# Tuning a nanobody against the RelE endonuclease

The target was RelE, the mRNA-degrading endonuclease of a RelBE toxin-antitoxin system from Synergistales.

Target sequence: MSSWAVFLSPEVKKRLEKIPNPDRRRILTALDALSNGPSGDIKPLKGRSEWRLRIGGWRILLDVDEPDRKIRVSSIGSRGDVYK

Starting nanobody (the binder), numbered sequentially along the chain: QVQLVESGGGLVQTGGSLRLSCAASGRTALIGAMGWFRQAPGKEREFVSSIKWITGSTFYANSVKGRFTISRDNAKNTVYLQMNSLKAEDTAVYYCAADEIFYPGYSDESVYEYWGQGTQVTVSS

The two are predicted to dock like this:
């Protein structure tokens, strides 16, 4: 079984707590699915090491460490804000 | 900050049953998984069972499969461990643990951030 560690920074956790349902539930469901490996509407960012996961109007930046099977959620935001 | 309070431990004869409960309170919005670990005297703490909060997916140590069932009550933020066909080797302090969001090592105790104080289960022959 390929299991991946998914880590959230304290800042990301605080952001998620303030996102109301149903959006919070959609995001949490997508993040849970990452424990089986990078999946979903995901693509690499040009010129950066991060990947972007899209969930409706939300964008999530991921640092994917494939050798160690670790995914760090580095940012959550709306379409334009997440890249700031 | 999540507080976990276990209950339901006690003394039971071999072949008997017990149901453990663990109620979570405080900042519970981001709980990703809850589970049970146990520690017998002189032994290291070992994984028993866990449940992913969002999906309801359940996981069990091989030594308890078919005898133990984990479940949750969403309204009460409570997880249960139904323990049937108990054996002497099930004697231990059972600890409830909770993880905030999406740690994949659901059997790895190091990823659980919050822990209860434990409840004693004693199985006599």
């Amino acid at each position: 079984m390929s299991s991946w560690a998914v880590f959230l920074s304290p800042e990301v956790k605080k952001r998620l707590e303030k996102i109301p349902n149903p959006d919070r539930r959609r995001i949490l469901t997508a993040l849970d699915a990452l424990s089986n490996g990078p999946s979903g509407d995901i693509k690499p960012l040009k010129g950066r090491s991060e990947w972007r996961l899209r969930i409706g109007g939300w964008r999530i930046l991921l640092d994917v460490d494939e050798p160690d099977r670790k995914i760090r959620v580095s940012s959550i935001g709306s379409r334009g804000d997440v890249y700031k | 900050q999540v507080q976990l309070v276990e209950s339901g431990g006690g003394l039971v004869q071999t072949g008997g049953s017990l149901r453990l409960s663990c109620a979570a309170s405080g900042r519970t919005a981001l709980i990703g998984a809850m589970g049970w670990f146990r520690q017998a005297p002189g032994k290291e703490r070992e994984f028993v069972s866990s449940i992913k909060w969002i999906t309801g997916s359940t996981f069990y140590a091989n030594s308890v499969k078919g005898r133990f069932t984990i479940s949750r009550d969403n309204a009460k933020n409570t997880v249960y461990l139904q323990m049937n066909s108990l054996k002497a080797e099930d004697t231990a302090v059972y600890y409830c643990a909770a993880d905030e969001i999406f740690y994949p090592g659901y059997s790895d105790e190091s990823v659980y951030e919050y822990w209860g104080q434990g409840t004693q289960v004693t199985v006599s022959s």

All structures and binding outcomes here were computed, not measured.

## 1. P104L

Against the starting design, P104L in the binder's CDR3 was predicted to leave binding about the same. The starting nanobody could not be placed reliably on the target, so the contacts of P104 were unknown. In the mutant, leucine only grazed the target's loop residues S3 and W4, apparently too little to matter. The starting design was kept.

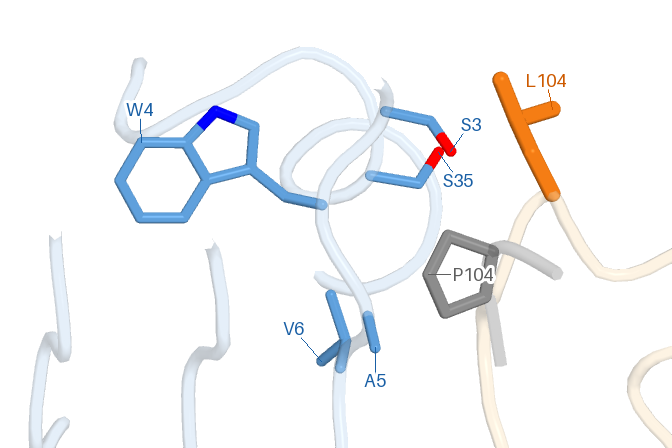
P104L near target S3, W4 and S35, with the old side chain in gray, the new one in orange and target residues in blue. In every panel, a dashed line is a polar contact in that particular model; the text follows the consensus of the predictions, so the two can differ.

## 2. Y103F

The CDR3 substitution Y103F was probably indistinguishable from the starting design in predicted binding. It removed the hydroxyl and kept the aromatic ring, which lay against the target's strand residues A5 and F7. That nonpolar surface should suit phenylalanine, but there was no dependable tyrosine placement to compare it with. The substitution was not kept.

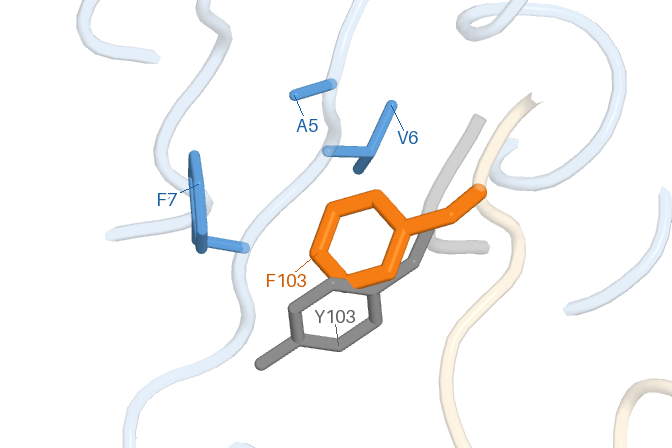
Y103F with target A5, V6 and F7.

## 3. L30Y, K52L and F102M

Under L30Y in CDR1, K52L in CDR2 and F102M in CDR3, predicted affinity went down. The mutant added an aromatic ring in one loop, removed a positive charge from another and traded a ring for a flexible chain in the third. Neither design docked convincingly, so contacts could not explain the decline, and all three substitutions were dropped.

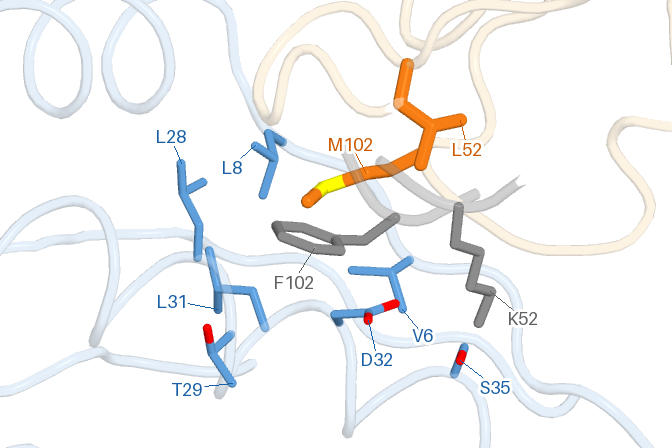
F102M and K52L with target V6, L28, L31 and D32.

## 4. I101Y

In the predictions, I101Y seemed binding-neutral. A branched aliphatic side chain in CDR3 became a larger aromatic one, but the binder's position on the target stayed uncertain. The starting design remained the best design so far.

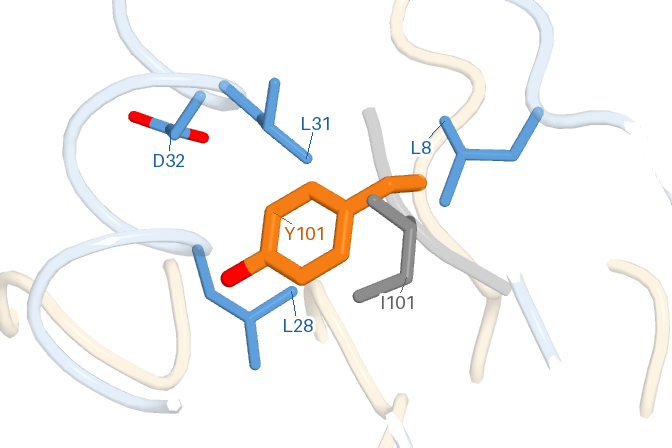
I101Y with target L8, L28, L31 and D32.

## 5. E113R

E113R was predicted to leave the nanobody an essentially unchanged binder. It reversed a charge near the end of CDR3, yet neither version gave a trustworthy complex in which to identify a partner for that charge. It was set aside.

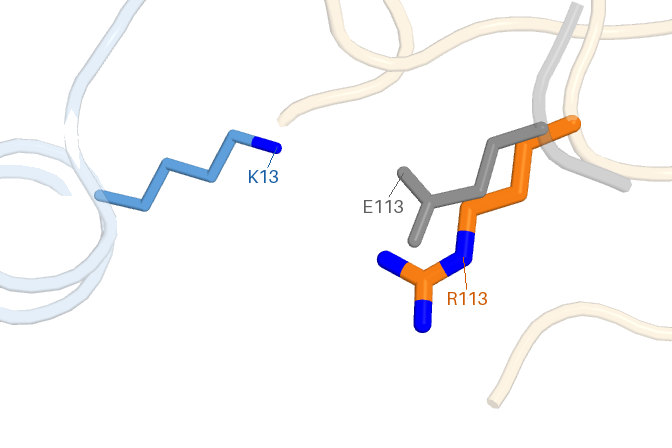
E113R with target K13.

## 6. E113K

E113K probably bound much like the starting design, according to the modeling. Lysine made the same charge reversal as arginine and likewise left the binding mode unresolved. A positive charge here did not appear sufficient to help, and E113 stayed.

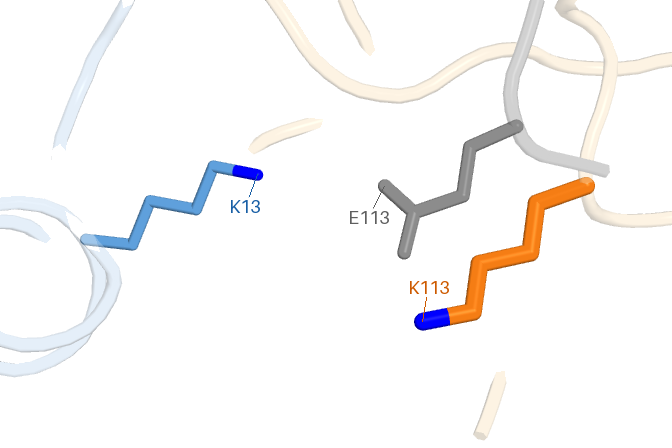
E113K with target K13.

## 7. D99A, G105R and E109P

With D99A, G105R and E109P together in CDR3, computed affinity went up. The nanobody now took a defined position on the target, although none of the new residues made a consistent contact with it.

The substitutions removed two negative charges and added a positive one. Losing a glycine and gaining a proline also tends to restrict a backbone, so the benefit may have come through loop shape or overall charge. No single substitution could be credited. All three were carried forward in the new best design so far.

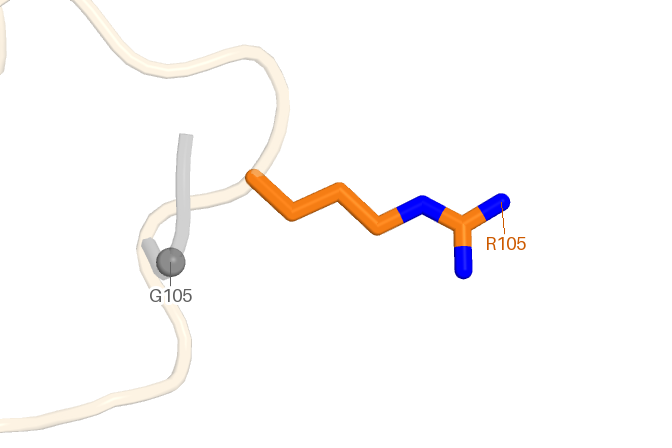
G105R, with the old binder laid onto the new pose and no target residue close enough to draw.

## 8. G32A and S57R

G32A in the binder's CDR1 and S57R in its CDR2 seemed to help predicted binding greatly. Neither position held a lasting contact with the target before or after, so direct interactions did not explain the gain. Alanine might have steadied CDR1, and arginine might have altered the surrounding electrostatics, but their effects were not separated. Both were carried forward.

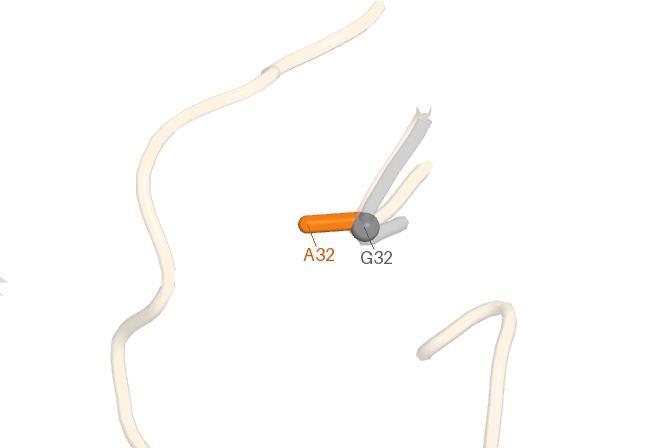
Binder G32A, with no target residue close enough to draw.

## 9. A29P and F102A

Against the best design so far, A29P with F102A was predicted to make a far poorer binder. In the binder's CDR1, alanine and proline at position 29 both only brushed target R24 and L28.

The clearer change was in CDR3. F102 had formed a backbone-to-backbone hydrogen bond with target V6, while nestling against V6 and the helix residues L28, L31 and D32. Alanine retained the hydrogen bond and the V6 contact but no longer reached the helix. Leaving this largely hydrophobic patch uncovered was a plausible cause, though proline could also have strained CDR1. Neither substitution was kept.

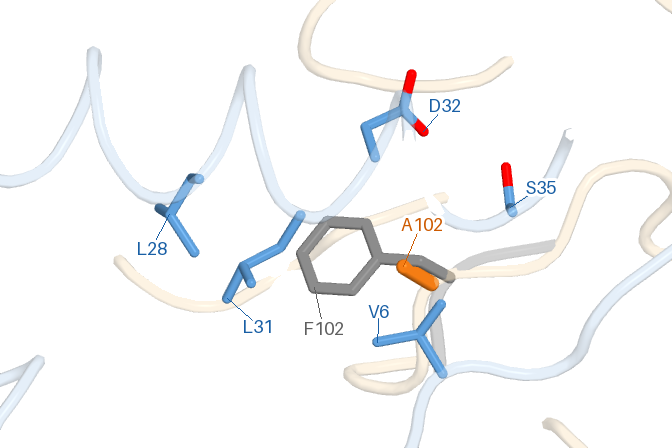
F102A with target V6, L28, L31 and D32.

## 10. K52L and F102W

The mutant carrying K52L and F102W was probably far looser than the best design so far, judging by the prediction. Binder K52 had formed a salt bridge with target D32, which leucine cannot do. Tryptophan may also have been too bulky for the space that F102 filled between strand and helix. The mutant no longer docked reliably, leaving both explanations open, and it was discarded.

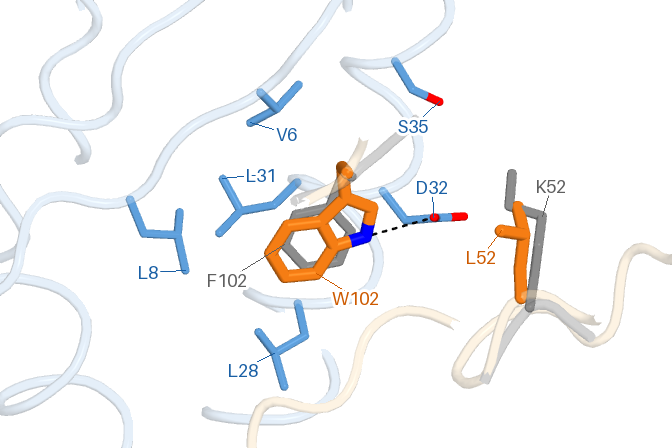
F102W and K52L with target V6, L28, L31 and D32.

## 11. F102L and Y103T

Under F102L and Y103T, predicted affinity fell sharply. Leucine preserved the backbone hydrogen bond and the contacts with target V6, L31 and D32, but lost L28. Binder Y103 had rested against target W4 and A5, whereas the smaller threonine only skimmed those residues and S35.

Binder R27 also moved away from the like-charged target K13. Any relief from that repulsion was apparently outweighed by the loss of the neighboring aromatic rings. The pair was dropped.

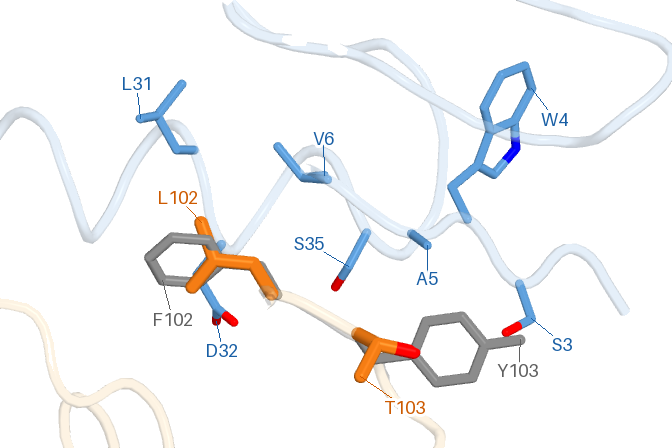
F102L and Y103T with target W4, A5, V6, L31 and D32.

## 12. I101K and F102I

I101K combined with F102I seemed to hurt binding in the model. Binder I101 had sat against target F7, while the charged lysine made only glancing contact with V6 and F7. Isoleucine at position 102 behaved like leucine, keeping the hydrogen bond and the other contacts but missing target L28.

In CDR1, binder R27 lost both its contact with target E17 and its proximity to K13. A poorer nonpolar fit in CDR3 may have contributed to the decline, and the mutant was not kept.

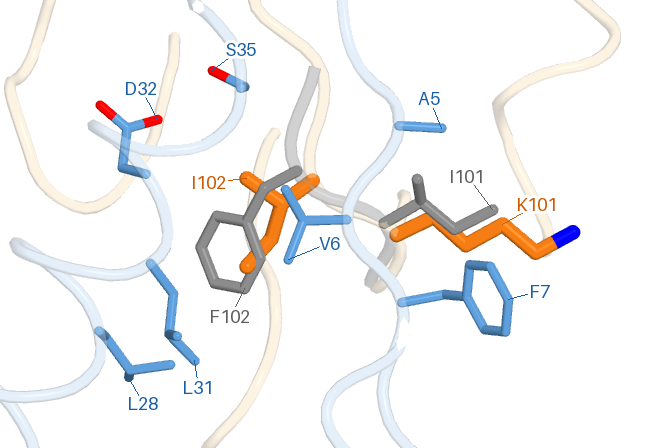
F102I and I101K with target V6, F7, L28 and L31.

## 13. I101M and F102Q

I101M with F102Q was predicted to leave the nanobody a much poorer binder. Methionine maintained the contact with target F7. Glutamine kept the backbone hydrogen bond and still met target V6 and D32, but lost both L28 and L31. Binder R27 again drew away from target K13 and E17.

A polar amide is a poor match for leucine side chains, which made F102Q the likelier cause, although it was not tested alone. Both substitutions were discarded.

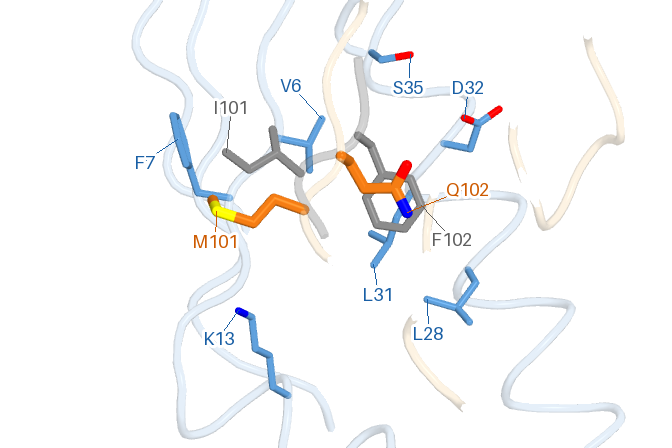
F102Q and I101M with target V6, F7, L28 and L31.

## 14. Y103D

Y103D was probably much looser than the best design so far in its modeled complex. Tyrosine had covered target W4 and A5, but aspartate reached only A5, and the adjacent binder P104 lost its contact with target S35.

This single substitution showed that position 103 mattered to the prediction. A short, charged side chain likely could not replace a broad ring on this surface, which also fitted the earlier neutral result with phenylalanine. Y103 was retained.

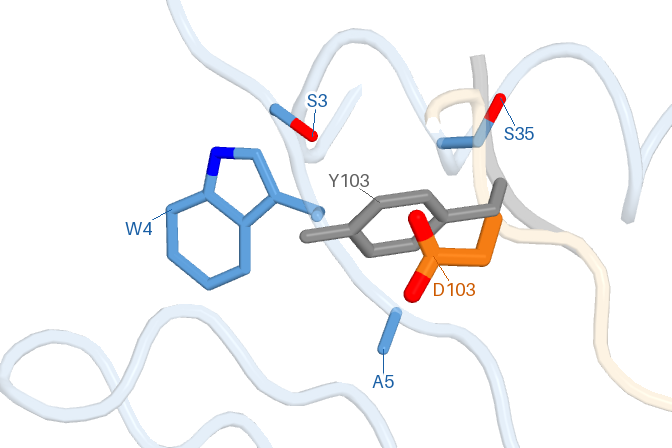
Y103D with target W4, A5 and S35.

## 15. D108G

Under D108G, expected affinity for the target rose. Neither aspartate nor glycine at this CDR3 position engaged the target consistently, so the effect appeared to be indirect. Removing another negative charge may have helped, or glycine may have allowed a more favorable turn beside binder P109. The mutant became the best design so far.

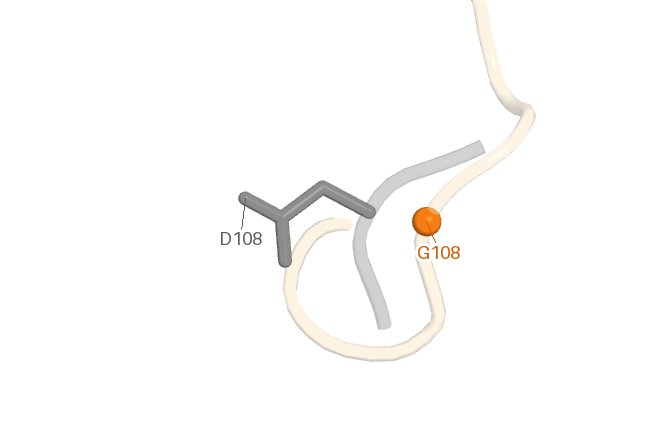
D108G, with no target residue close enough to draw.

## 16. T55V

T55V in CDR2 seemed neutral for predicted binding. Threonine had only grazed target D32, and the similarly sized valine lightly touched T29 and D32. At such a peripheral position, exchanging a hydroxyl for a methyl group apparently mattered little. The binder kept T55.

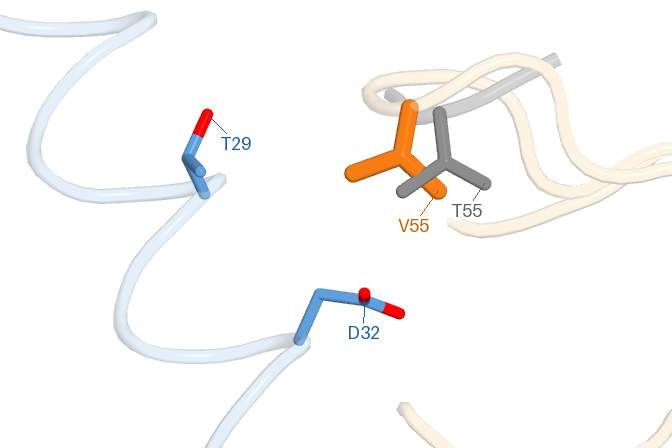
T55V with target T29 and D32.

## 17. I101T

Against the best design so far, I101T was predicted to leave binding roughly unchanged. Isoleucine had contacted target A5 and F7, while threonine held on to F7 alone. Its similar branching may have preserved enough of the fit, suggesting that this position tolerated a smaller, somewhat polar side chain. The substitution was not adopted.

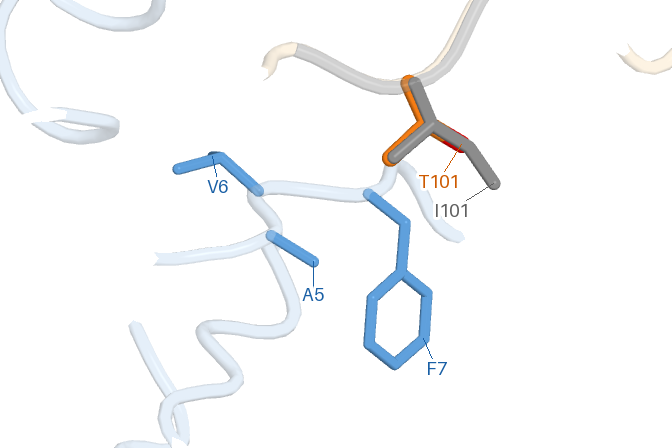
I101T with target A5, V6 and F7.

## The final design

The best design overall was the mutant from trial 15, carrying G32A, S57R, D99A, G105R, D108G and E109P. It was predicted to bind far better than the starting nanobody, with a confidently modeled interface.

Final sequence: QVQLVESGGGLVQTGGSLRLSCAASGRTALIAAMGWFRQAPGKEREFVSSIKWITGRTFYANSVKGRFTISRDNAKNTVYLQMNSLKAEDTAVYYCAAAEIFYPRYSGPSVYEYWGQGTQVTVSS

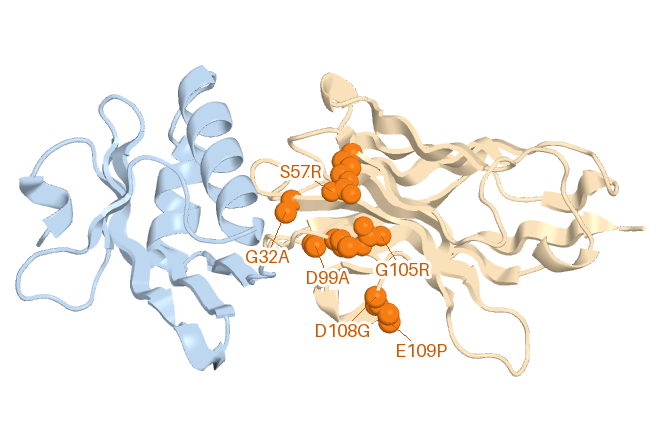
The whole final complex, with the target in pale blue, the binder in pale orange and side chains that differ from the start as orange spheres.

## What the predictions favored for this target

The predictions favored a CDR3 lying along the target's A5–F7 strand, with binder F102 hydrogen-bonded to the V6 backbone and its ring reaching L28, L31 and D32. Every mutant replacing F102 fared worse, although each also carried another substitution. An aromatic side chain was preferred at binder position 103, beside target A5. Position 101, against target F7, accepted isoleucine or threonine, and binder P104 met target S3 and S35.

Around this core, the final model paired binder K52 with target D32, E100 with target K13, and R27 with target E17, although R27 also sat near the positive K13. Nonpolar binder residues covered the helices: L30 met K13, L16 and E17, A29 met R24, and I54 met L28 and T29. These pairings were not tested individually.

The results argued against aspartate at binder position 103 and, less directly, against replacing F102 or removing the charge of K52. All the predicted gains came from positions without consistent target contact. The favored approach was therefore to preserve the aromatic core and its flanking salt bridges while varying the supporting loop residues, where fewer acidic side chains in CDR3 accompanied better predicted binding.